Side-chain changes in a minibinder against a Pseudomonas Rap1a domain protein

The target was a Rap1a immunity protein domain-containing protein from Pseudomonas. The site was a mostly helical surface on which glycines lie among larger nonpolar and charged residues, and the 64-residue binder faced it mainly with two helices. All effects on binding described here came from a model that predicts structures, and none was measured in a laboratory.

Target sequence: MSKLKIWRQWPLVGVLLLLPTLAHSVPDDGYKLIRICSVFIRLVDNPTQPANAFETSQAGECMGFMRGMRYMFRIQEAMHNSSVCMPKISNLDYVKSIVAYGNAHQELLAENESTMVIRSAAKLYPCK

Starting binder sequence: MSKEQRIFLDFVKEAVEQIKELQKKENPSEEDKILYIGLHVQSKYFMKNYPQYLPDFEELVKQI

Predicted complex (target, then binder):
């Protein structure tokens, strides 16, 4: 009974922490995105490796944001106004590609995380 | 209903159902915890970027 309440409350705790973070913001930039998505990649590539609560939260943040960006690309494709044509690849491969691109193009890392992903994806997955 | 709105609402419905299924688990795996957090983060990001659909989101999220 009580054990289920504890783990279900983690996303709510993360949401509450995000609200004060927005008020006293650390930039949500490409540097942050690389950092949290590197944790996601490590945990998914190594599923037996123990993870602490902070790492699980970072991985979840990466997955949620990056998955959300994929859906926005799909919506923009459906509206015929996209510069990104997302291939049918796994979320892991997609995240790995964006991280690798950011590491190779460090001028993008100071950008807003959405801008960094959009510009990277436009180069990696252009519409023909 | 527009094509954009239909696609978006179907996506949110799917996320809500996944959250409800994860809530039933007694001993979630690490991947389950990552997905659970990710689905909430994803939903918050969409509510921020598509505020015109906020009433539809709130209706679906009530089920959680």
């Amino acid at each position: 009974m009580s054990k289920l309440k504890i783990w279900r409350q983690w996303p709510l705790v993360g949401v509450l922490l995000l609200l004060p973070t927005l008020a006293h913001s650390v930039p949500d930039d490409g540097y942050k995105l690389i950092r949290i998505c590197s944790v996601f990649i490590r945990l998914v590539d190594n599923p037996t490796q123990p993870a602490n609560a902070f790492e699980t939260s970072q991985a979840g943040e990466c997955m949620g944001f990056m998955r959300g960006m994929r859906y926005m690309f799909r919506i923009q494709e459906a509206m015929h106004n996209s510069s990104v044509c997302m291939p049918k690849i796994s979320n892991l491969d997609y995240v790995k590609s964006i991280v690798a691109y950011g590491n190779a193009h460090q001028e993008l890392l100071a950008e807003n995380e959405s801008t960094m992903v959009i510009r990277s994806a436009a180069k990696l997955y252009p519409c023909k | 209903m527009s094509k954009e709105q239909r696609i978006f609402l179907d996506f949110v419905k799917e996320a809500v159902e996944q959250i409800k299924e994860l809530q039933k688990k007694e001993n979630p795996s690490e991947e389950d915890k990552i997905l659970y957090i990710g689905l909430h983060v994803q939903s918050k990001y969409f509510m921020k970027n598509y505020p015109q659909y906020l009433p539809d989101f709130e209706e679906l999220v009530k089920q959680i």

Each design was made from, and compared with, the best sequence up to that point, called the parent sequence.

The first change, Y36I in helix 2, was predicted to be severely damaging. The tyrosine had rested against target W7, R8 and P11 and hydrogen-bonded to the R8 backbone. Isoleucine has neither the ring nor the hydroxyl, which may be why the binder could no longer be placed reliably.

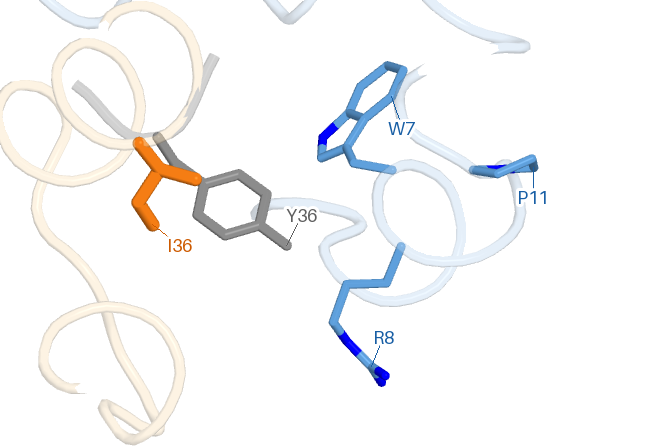
Y36I is shown with target W7, R8 and P11, the old side chain in gray, the new in orange and the target residues in blue. Only one of the repeated predictions is pictured each time, with dashes for its possible hydrogen bonds; some don't hold up in repeat predictions, and the text doesn't count them.

With L39M, also in helix 2, predicted binding was weaker. Leucine had only grazed target R67, whereas methionine lay against both M63 and R67. However, binder F46 lost contact with target Y71, suggesting that the longer side chain disturbed packing nearby.

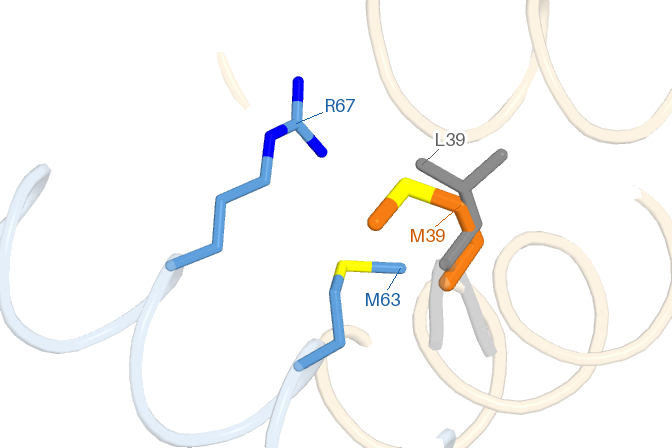
L39M is shown beside target M63 and R67.

Q42M in helix 2 was predicted to be neutral. Glutamine had contacted target G64, and methionine reached R67, G68 and Y71 as well. The wider contact brought no evident advantage, and the change was not kept.

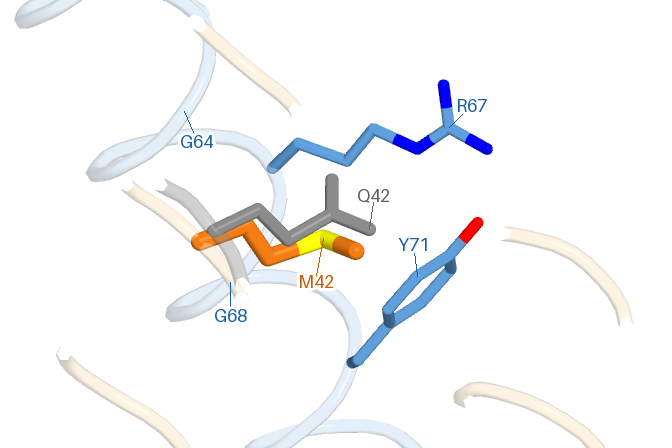
Q42M is shown with target G64, R67, G68 and Y71.

K24Q in helix 1 left predicted affinity essentially unchanged. Neither side chain touched the target consistently, which fits a position outside the interface. Binder Y50 picked up target I75, but the parent sequence was retained.

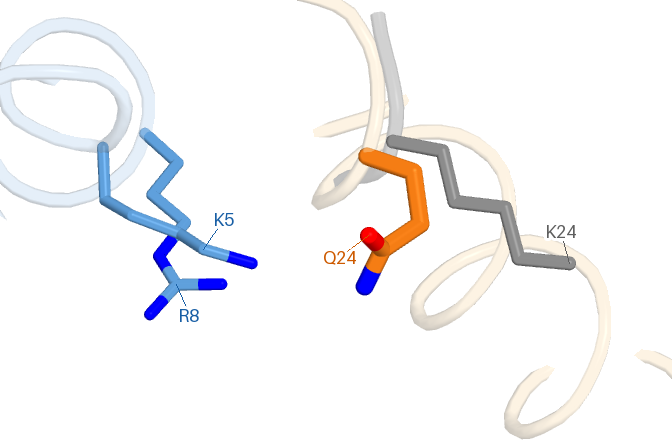
K24Q is shown with target K5 and R8.

When K24E was combined with I37V in helix 2, predicted affinity fell. Position 24 again had no lasting contact. Binder I37 had spanned target W10, T56 and G60, while the shorter valine reached only G60, and binder E30 lost its packing against target T56. The smaller side chain seemed the likelier cause, although the charge reversal was not tested separately.

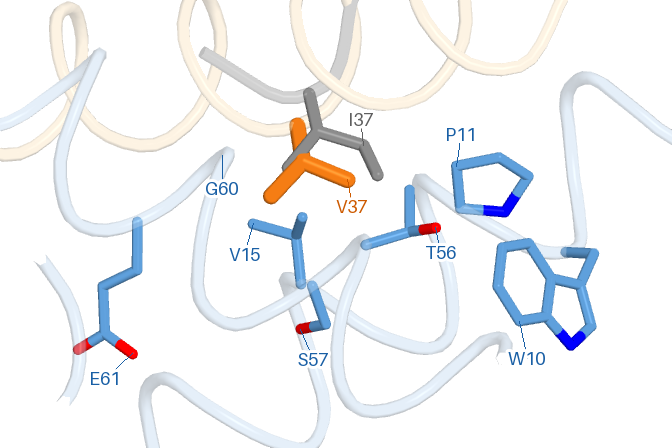
I37V is shown among target residues including W10, T56 and G60.

Y50I, in the loop after helix 2, was predicted to be deleterious. Tyrosine had leaned on target M72, whereas isoleucine, perhaps lacking the reach, found no consistent partner. Binder P28, Y36 and F46 also lost contact with target W7, P11 and G68, respectively.

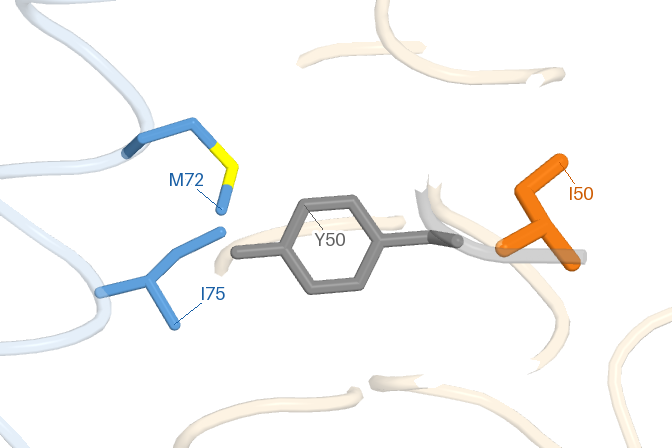
Y50I is shown near target M72 and I75.

Predicted binding was far weaker with Q42H. Glutamine had sat against target G64, but the histidine design gave no dependable arrangement of the complex. Since methionine had been tolerated, a rigid ring may fit this close approach to the target helix less well than a flexible chain.

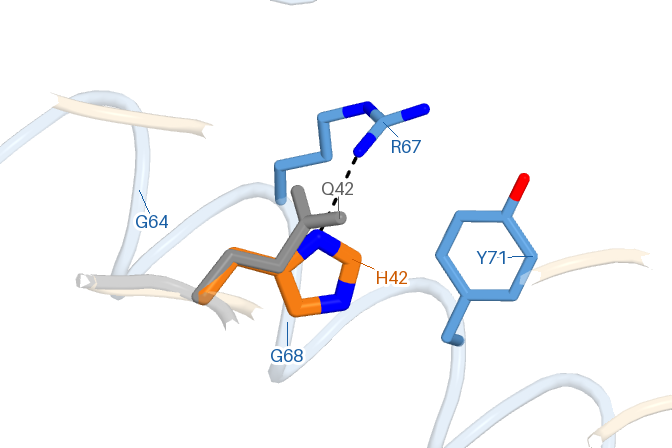
Q42H is shown with target G64, R67, G68 and Y71.

F11I in helix 1 was predicted to be strongly beneficial, and this design became the parent sequence. Phenylalanine had contacted only target Y71, while isoleucine engaged both Y71 and I75. Binder Y50 also gained target I75, although binder Y36 and F46 lost target P11 and G68, respectively. The compact, branched side chain may have let the helix settle better on this nonpolar patch.

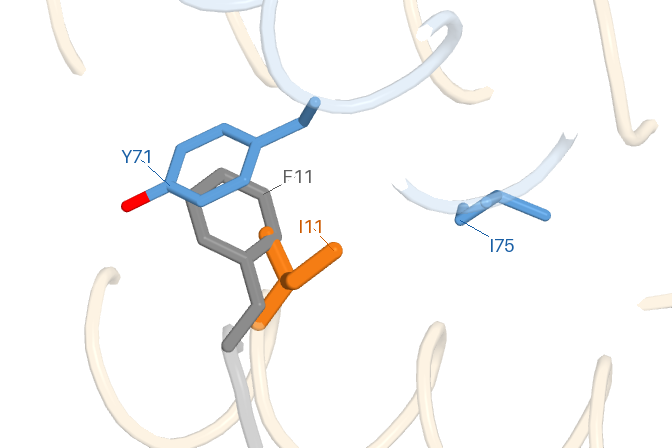
F11I is shown beside target Y71 and I75.

Pairing I11F with K33I in helix 2 made predicted affinity fall sharply. Binder I11 had bridged target Y71 and I75, and binder K33 had just brushed target T56; after the changes, the binder's position was uncertain. The reversion probably explained much of the loss, but the starting sequence had docked with F11, so K33I may have contributed.

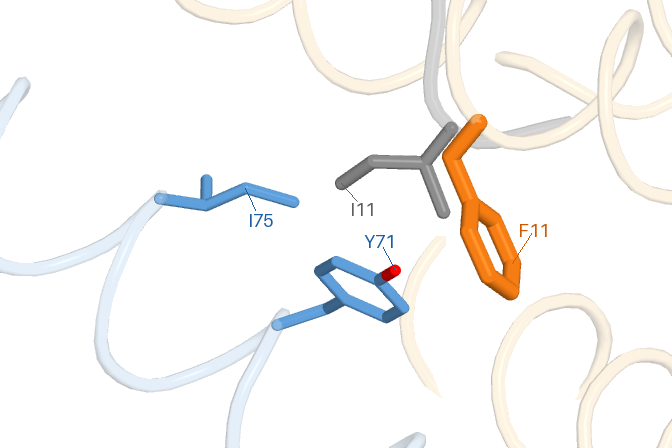
I11F is shown beside target Y71 and I75.

E4D in helix 1 together with V41P in helix 2 was predicted to be highly damaging. Binder E4 had touched target M79, and binder V41 had rested on target E61 and G64, but the new design could not be docked with confidence. Proline lacks the backbone amide hydrogen and plausibly distorted helix 2, though an effect of the shorter aspartate could not be excluded.

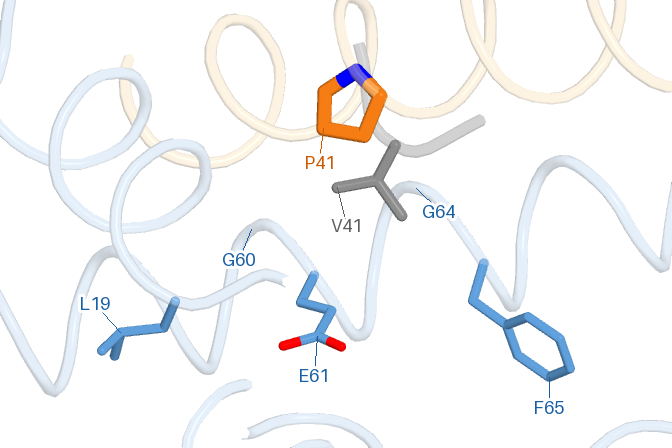
V41P is shown among target residues including E61, G64 and F65.

With I7L in helix 1, predicted affinity rose greatly, and the change was carried forward. Both isomers contacted target I75. Relative to the parent sequence, binder F8, V41 and Y45 gained target I75, F65 and M72, respectively, while binder K3 lost target A78 and binder Y50 lost target I75. Leucine suits helices better and may have improved the overall seating, but the contacts alone did not explain so large an effect.

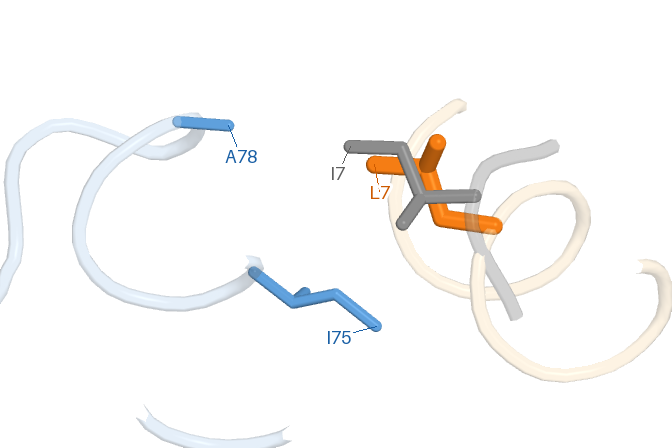
I7L is shown with target I75 and A78.

The design combining I11S with Y45I in helix 2 had much lower predicted affinity. Serine kept target Y71 but lost I75. Binder Y45 had covered target F65, G68, M69 and M72, and isoleucine reached neither methionine. Both changes removed nonpolar contact, apparently outweighing gains elsewhere, and their effects could not be separated.

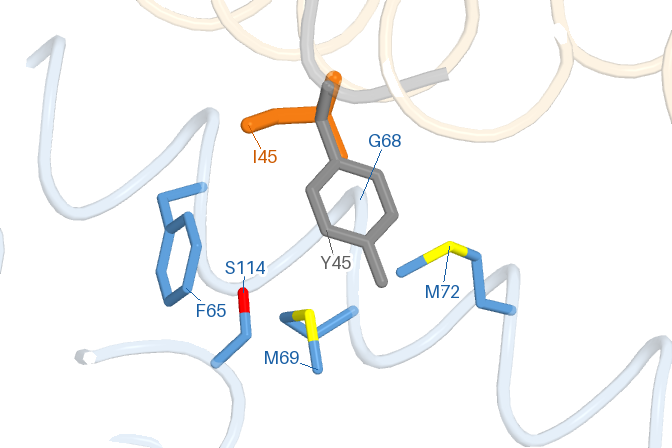
Y45I is shown among target residues including F65, G68, M69 and M72.

F8A in helix 1 together with Y45F was predicted to be advantageous, and both entered the parent sequence. Alanine only skimmed target I75, against which binder F8 had rested, while F45 kept all of the tyrosine's partners. Binder K3, I34 and F46 gained target A78, T56 and I75, respectively, and F46 lost target G68. Less bulk at position 8 or removal of a hydroxyl from nonpolar surroundings could have helped; neither was tested alone.

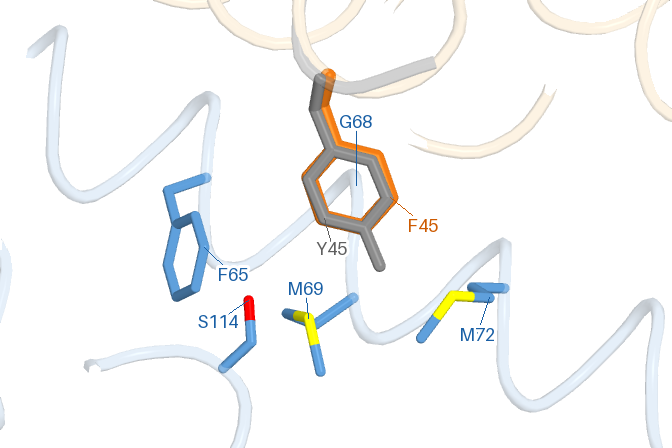
Y45F is shown among target residues including F65, G68, M69 and M72.

E30K and Q42E, both in helix 2, were predicted to be tolerated, with no net gain, and were not kept. Binder E30 had contacted target A51 and hydrogen-bonded to T56; lysine kept A51 but bonded instead to the backbone of target L43, N46, P47 and Q49. At position 42, a hydrogen bond to target R67 became a salt bridge. The old and new polar interactions may have been of similar worth, or the two changes may have offset each other.

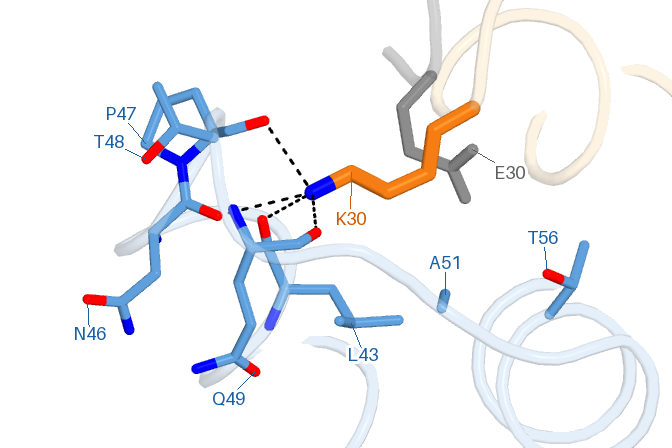
E30K is shown among target residues including L43, N46, P47, Q49, A51 and T56.

Predicted binding was about the same with E30D, so the parent sequence stood. Aspartate hydrogen-bonded to the backbone of target A51 in place of T56, and binder I37 also lost target T56. This end of the interface appeared able to accept different polar arrangements.

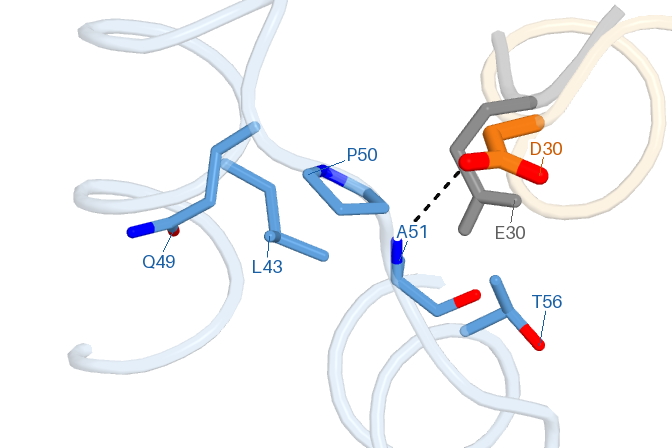
E30D is shown among target residues including A51 and T56.

F46M in helix 2 was predicted to be neutral and was not adopted. Phenylalanine had pressed against target Y71 and I75, which methionine touched only lightly, and binder Y50 lost target M72. The contacts did not explain why these losses cost so little.

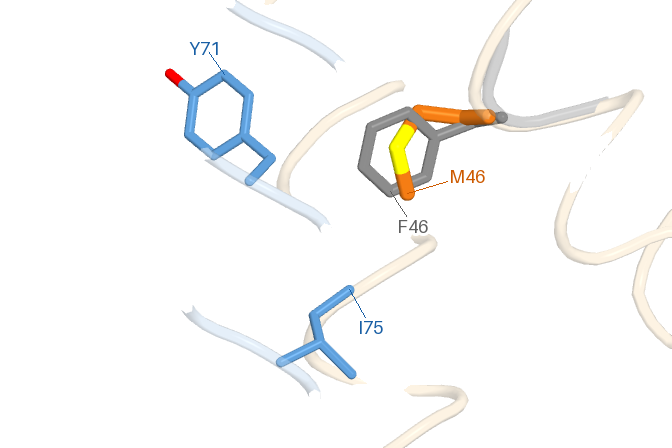
F46M is shown with target Y71 and I75, with the old binder superimposed on the new pose.

The best design overall carried I7L, F8A, F11I and Y45F. Its predicted binding was far stronger than that of the starting sequence, and its interface was modelled with confidence.

Final binder sequence: MSKEQRLALDIVKEAVEQIKELQKKENPSEEDKILYIGLHVQSKFFMKNYPQYLPDFEELVKQI

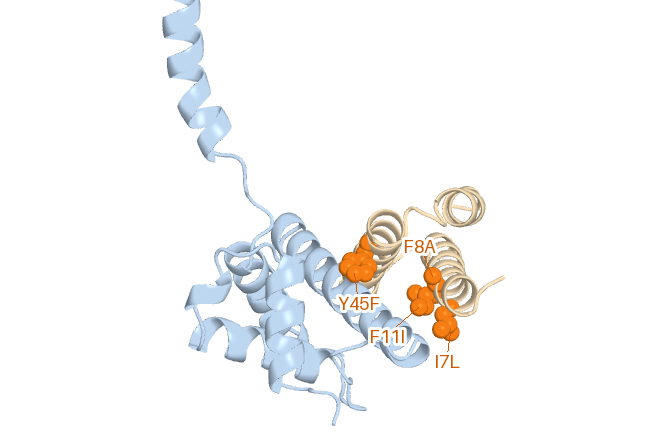
The final complex is shown with the target in pale blue, the binder in pale orange and the side chains that differ from the start as orange spheres.

Taken together, the predictions favored a mostly nonpolar binder face in which shape mattered more than bulk. On helix 1, that meant leucine at position 7 against target I75 and isoleucine at 11 against target Y71 and I75. On helix 2, it meant I37 and V41 over target G60 and G64, and an aromatic ring at 45 across target F65, G68, M69 and M72. Tyrosine was preferred to isoleucine at binder positions 50 and 36, although Y36 was not among the final contacts.

Binder position 42 tolerated flexible, unbranched side chains near target R67, position 30 accepted several hydrogen-bonding residues, and position 46 took phenylalanine or methionine. The predictions disfavored phenylalanine at 11, methionine at 39 and histidine at 42. On the less certain evidence of paired changes, they also argued against proline within helix 2 and smaller side chains at 11, 37 and 45.